Tuning a nanobody against a ChrR-like cupin

Our target is a ChrR-like cupin domain-containing protein from the Halomonadaceae, and the sequence may cover just one domain. The structures and binding effects we discuss all come from computation, with nothing measured.

The target: MKEIFQPAKSGRSDIEQFLVIETESLDWQDSGIPGFQHKVLYREENDAIETMLIEMAPGAFSDSHSHDRREQIYVINGDFYDQNHRYKAGDFLMREPETNHIAGSDGGALILLVFSK

The starting nanobody: QVQLVESGGGLVQAGGSLRLSCAASRRISGFKALAWFRQAPGKEREFVAKIVVALGAKTYGDSVKGRFTISRDNAEYLVYLQMDSLKPEDTAVYYCAASTGSGGFNRESAYDYWGQGTQVTVSS

Co-folded model of the target and the binder:
């Protein structure tokens, strides 16, 4: 019974049709960009889909870069910017593969990010 | 002890293409960035391209942007450099590098692990 209520550890292997993760039980991991940390929530073995939480600390900044996968982003909390726009909680954005962009946050942000191909 | 090994170098005519591969001698967890650097005769080693592993963030040096593509496949220890539209100025020894640290990944000082290099020669 206790394992059923800790889905981040046991739910992934025992639930064929559903994945349930208690994200507060996961540790933040350094993303390799100053001020960025992440938690991986879901990843397909072929990396076709990868879902993560990203936390940007106040003052976080990433110089121009691109990805080889599509990004879908929902802003959970705070705000962040790229070279064109500022995004706040409740906003959704999508970036096509190989699109160059910066990313930064003055006050900090929490986003849900889905990479897909 | 981990060793990085580059392959795929060689002689190619201007306008041609080559693909470099980098493998690690054994599995390592904790790489934060993978990169390619190059050194032409008489010059300092220069940044070519990198991937920040966790987010797949790719960055290129100005002289190769649009012509070179860095990539990884699902094999944890491999990174590739696809080099298209090669010029004689691309002639250099190309090095694969990996970092377990954080930040500064355009600088060679950020990288803890290095391959021995593979020669790329572009003839006119």

The site spans two target loops, D30 to P34 and S64 to R69, and nearby strand residues. Numbering is sequential along each chain, with no antibody scheme applied.

The nanobody leans mostly on CDR2. Its V52, A54 and A57 rest against target G32, S31 and H65, respectively, while L55 reaches target S31, M52 and I54. Binder L55 and G56 hydrogen-bond to target H67, and K58 pairs its backbone with target S66. In CDR1, K32 bonds to target D30, and in CDR3, F105 touches target G32.

Every swap is in the nanobody, and each mutant is compared with the template, the best design so far.

1. We begin with A54S and A57N in CDR2 and S102Y in CDR3. Predicted binding is much weaker. The alanines sit against target S31 and H65, and S102 has no regular partner. Polar groups may fit poorly where the methyls were, but the mutant cannot be placed reliably, so we have no new contacts to examine.

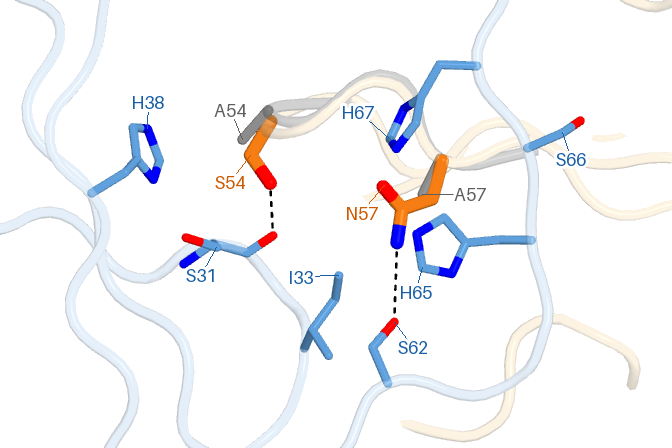
Binder swaps A57N and A54S near target S31, H65 and S66, with old side chains gray, new ones orange and target residues blue. Dashes in these pictures mark polar contacts in a single prediction; some don't hold up in repeat predictions, and the text doesn't count them.

2. Next come G56S and K58Q in CDR2, with G103L in CDR3, a set predicted to be strongly deleterious. Glutamine cannot keep the salt bridge from K58 to target E98, and serine adds a side chain where G56 bonds to the target H67 backbone. G103 has no stable contact to lose. Without a trustworthy pose, the cause stays open.

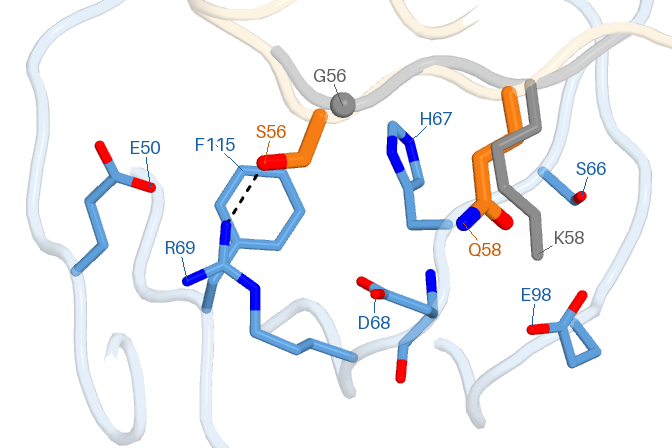
K58Q and G56S, with target S66, H67, D68 and E98.

3. With L55S and K58N, predicted binding again falls far below the template's, and the docking is uncertain. Serine is too short and polar to replace leucine against target M52 and I54. Lost hydrophobic contact is a plausible explanation, although asparagine also gives up the charge facing target E98.

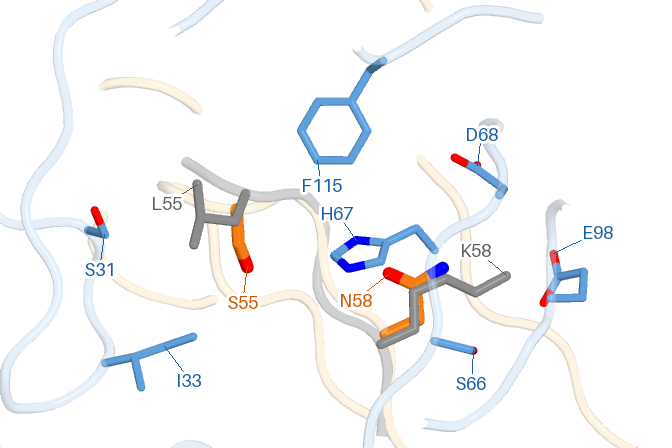
L55S and K58N overlaid on the template's pose, with target S31, S66, H67 and E98.

4. The pair K58L and G103V is predicted to be beneficial. L58 keeps the backbone bond to target S66 and lies against that residue, so the E98 salt bridge appears dispensable. V103 gains a backbone hydrogen bond with target G32, and binder K32 and S102 close in on the same loop. L55 loses target M52, and F105 loses target G32. Valine may steady CDR3 by restricting its backbone, but we cannot divide the credit. Both swaps enter the template.

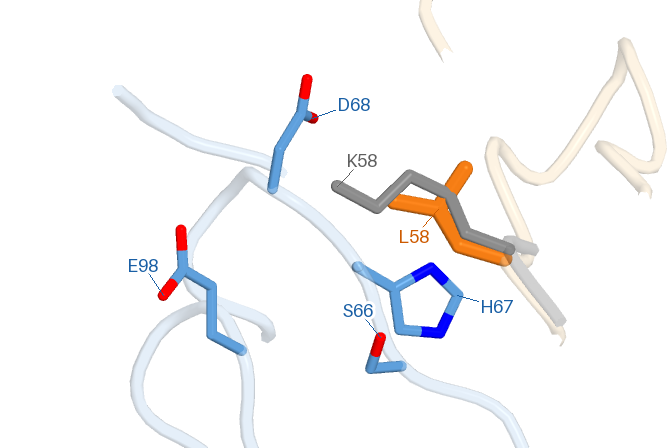
K58L, with target S66, H67, D68 and E98.

5. Now take T59N in CDR2 and S102H. This mutant is predicted to bind far more weakly. T59 only grazes target S64 and H65, whereas asparagine bonds to the S64 backbone and leans on H65. Histidine bonds to target D30, but of the serine's neighbours, target G32, I33 and P34, it stays against only P34. The new hydrogen bonds perhaps fail to repay the loss of that snug fit.

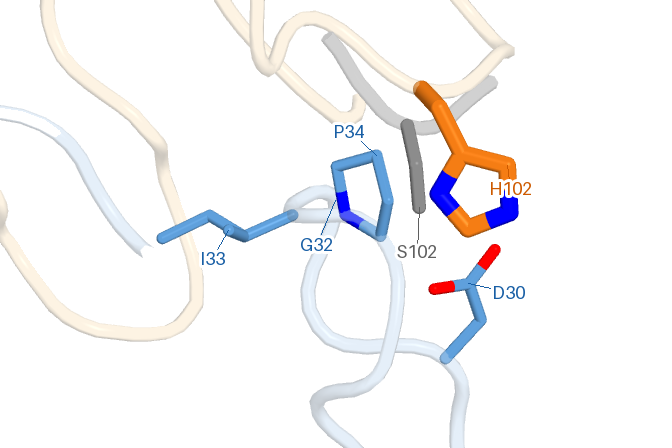
S102H, with target D30, G32, I33 and P34.

6. Combining L55H with G104S in CDR3 is predicted to be highly deleterious, and no dependable complex emerges. In the template, L55 rests on target S31 and bonds to H67, while G104 brushes target P34. A polar ring may suit the leucine's largely hydrophobic surroundings poorly, though the serine could also contribute.

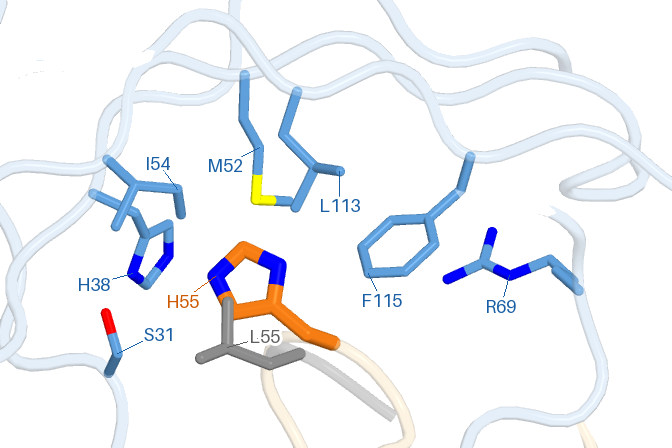
L55H superimposed on the template's pose, with target S31, M52, I54 and F115.

7. For G56L, L58Q and S102T together, predicted binding is weaker. L56 keeps the bond to target H67 and reaches F115, so a side chain can fit here, and L55 gains target F36. However, Q58 keeps only the backbone bond to target S66, and T102 draws back from target G32 to P34. Binder K32 and A54 also loosen against target D30 and S31. These losses seem to outweigh the gains.

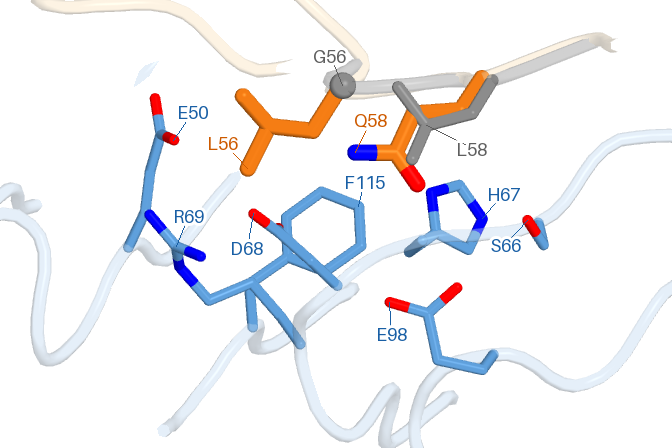
L58Q and G56L, with target S66, H67, R69 and F115.

8. Two modest CDR2 swaps, V52I and G56S, leave predicted binding much weaker and the pose unresolved. Isoleucine adds one carbon where valine meets target G32 and I33, and serine replaces the glycine beside target H67. G56S has now appeared in two poor mutants, which is suggestive, but never alone.

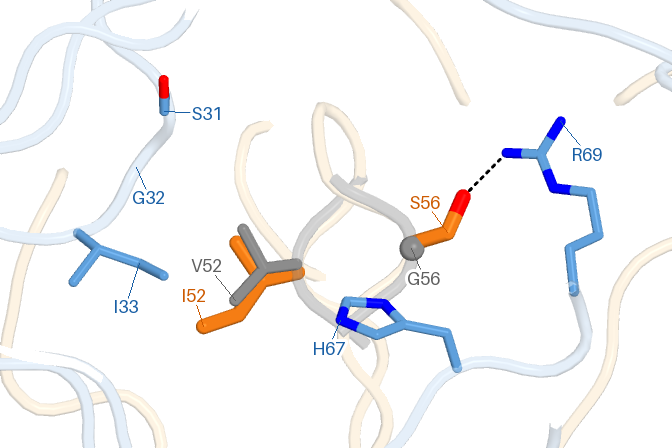
V52I and G56S, with target G32, I33 and H67.

9. L55N, S102P and V103I are predicted to be severely deleterious as a group, with no credible placement on the target. Asparagine makes position 55 polar beside target S31. Proline may distort CDR3 where S102 fits against target G32 to P34, right next to the backbone bond from V103 to target G32. Any of the swaps could be responsible.

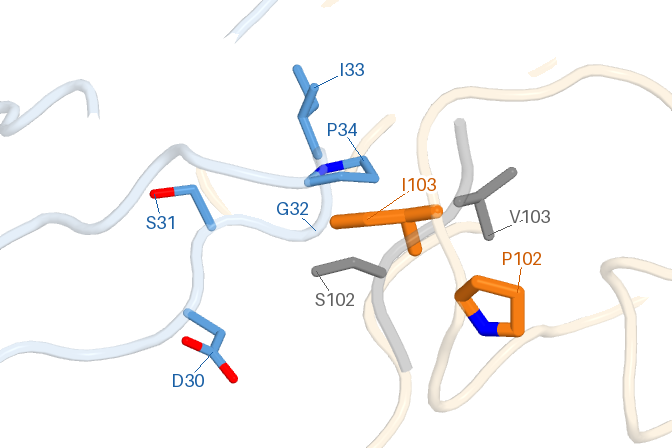
S102P and V103I laid over the template's pose, with target G32, I33 and P34.

10. With G56N and L58V, predicted binding drops sharply. N56 loses the bond to the target H67 backbone and merely skims S66 to D68. V58 retains its backbone pairing with target S66 but lacks leucine's close fit there. A new salt bridge from binder K50 to target D63 does not appear to make up for the looser hold on this loop.

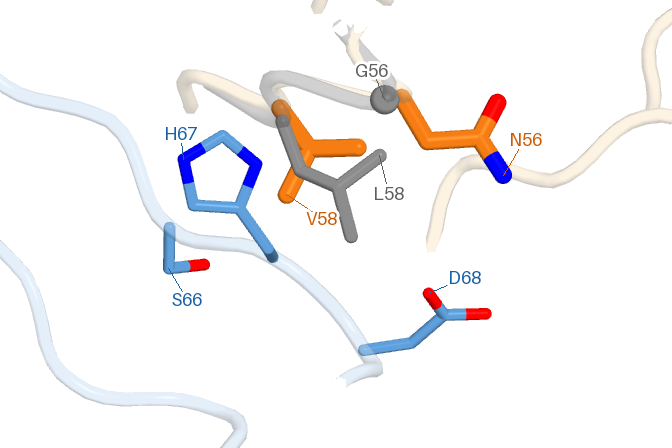
L58V and G56N, with target S66, H67 and D68.

11. T59S with G104F gives far weaker predicted binding and no settled pose. Both original residues are peripheral, T59 near target S64 and H65 and G104 near target P34. An aromatic ring might be awkward there, or CDR2 might miss threonine's methyl, but such faint contacts do not explain the result.

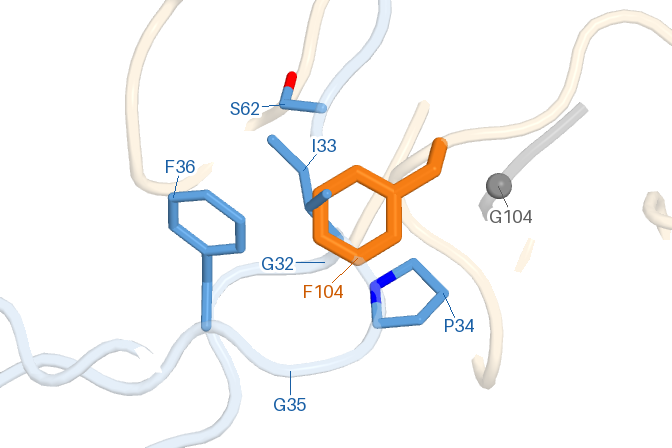
G104F placed on the template's pose, with target I33, P34 and F36.

12. Here L58Y joins S102L, and the predicted effect is strongly deleterious. Both enlarge residues already seated against the target, L58 at S66 and S102 along G32 to P34. Crowding is a reasonable guess, though the modelled complex is too uncertain to confirm it.

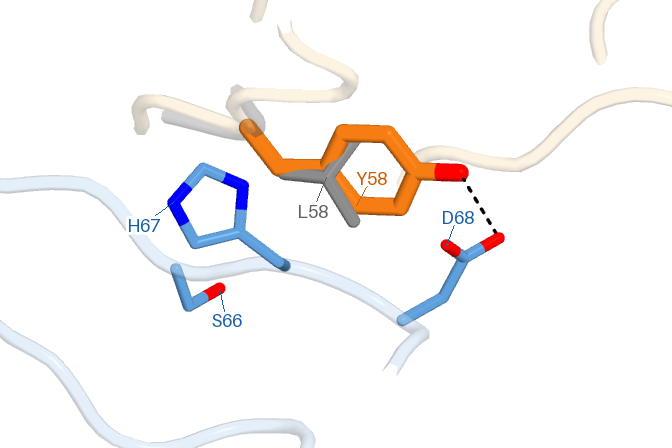
L58Y, with target S66, H67 and D68.

13. V52I returns, this time with F105G in CDR3, and predicted binding is stronger. I52 covers target G32 and I33 as valine did. F105 no longer has a consistent partner, and its glycine replacement just brushes target D63. Binder K32 eases away from target D30. The contacts do not explain the gain, but isoleucine is evidently tolerated, which casts more suspicion on G56S in mutant 8. The template takes both swaps.

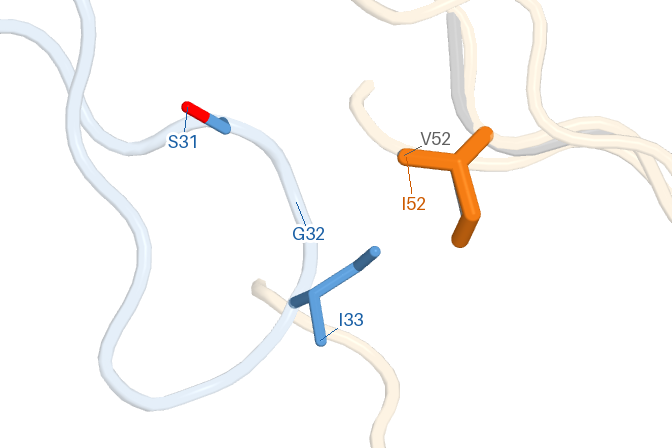
V52I, with target S31, G32 and I33.

14. The charged pair I52E and G104R is predicted to weaken binding greatly, and no convincing pose is found. Glutamate puts a charge against target G32 and I33, which offer nothing to balance it. Arginine replaces a glycine lightly touching target P34 and D63. Burying the acid may be costly, but this mutant cannot separate the two.

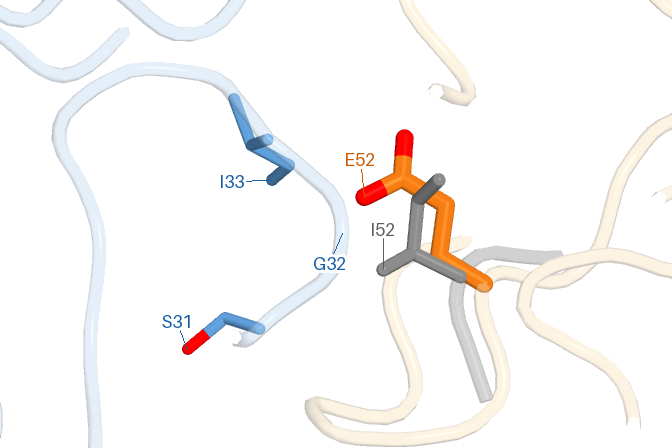
I52E, with target S31, G32 and I33.

15. G56R, G104R and A110E, the latter two in CDR3, are predicted to be beneficial. R56 keeps the bond to target H67, lies along R69 and F115, and forms salt bridges with D47, E50 and D68. Those acids probably offset the like charge of target R69, and suggest why arginine suits a position where mutants with serine, asparagine or leucine lost ground. R104 settles against target P34, and L55 gains target F36. Position 110 stays out of steady contact. No swap is isolated, but tolerance of R104 points toward I52E as the problem in mutant 14. All three are kept.

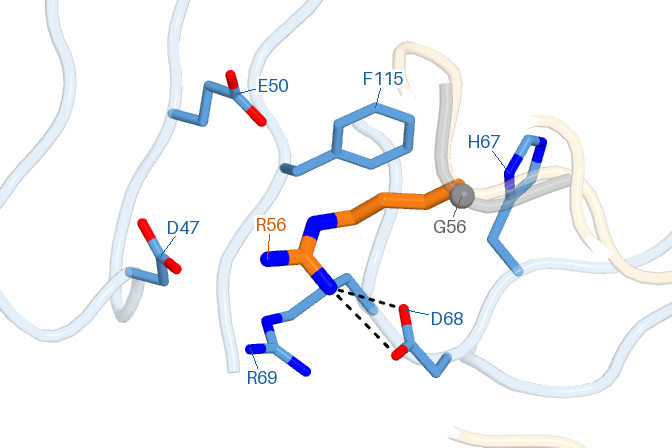
G56R, with target D47, E50, D68, R69 and F115.

Mutant 15 is the best design overall, with a confidently modelled interface and much stronger predicted binding than the start. It carries V52I, G56R, K58L, G103V, G104R, F105G and A110E.

Its sequence: QVQLVESGGGLVQAGGSLRLSCAASRRISGFKALAWFRQAPGKEREFVAKIIVALRALTYGDSVKGRFTISRDNAEYLVYLQMDSLKPEDTAVYYCAASTGSVRGNRESEYDYWGQGTQVTVSS

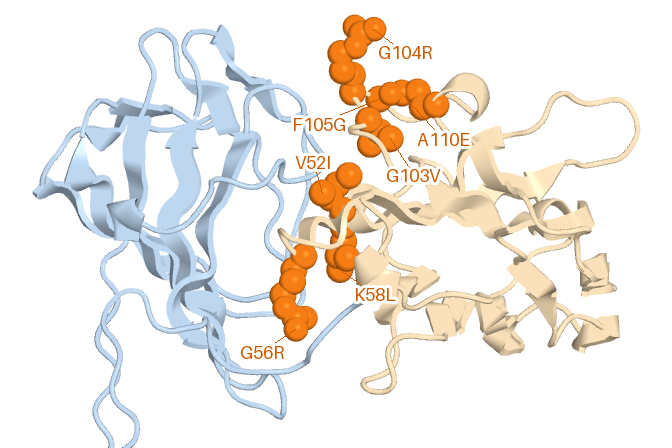
The final complex, with the target pale blue, the binder pale orange and side chains that differ from the start as orange spheres.

So what does this target want? The predictions favor a binder that holds both loops through backbone hydrogen bonds: positions 55 and 56 to target H67, 58 to target S66, 103 to target G32, and K32 to target D30. Around these they favor hydrophobic side chains, with valine or isoleucine at 52, leucine at 55 and 58, valine at 103, and the alanines at 54 and 57 retained. They favor a long, positive arginine at 56 for the target's acidic cluster and a small serine at 102. Arginine is accommodated at 104, and 105 needs no aromatic ring.

The predictions disfavor polar residues at 55, an acid at 52, short polar side chains at 56, and larger residues at 102. Since every mutant combines swaps, each of these preferences remains an inference.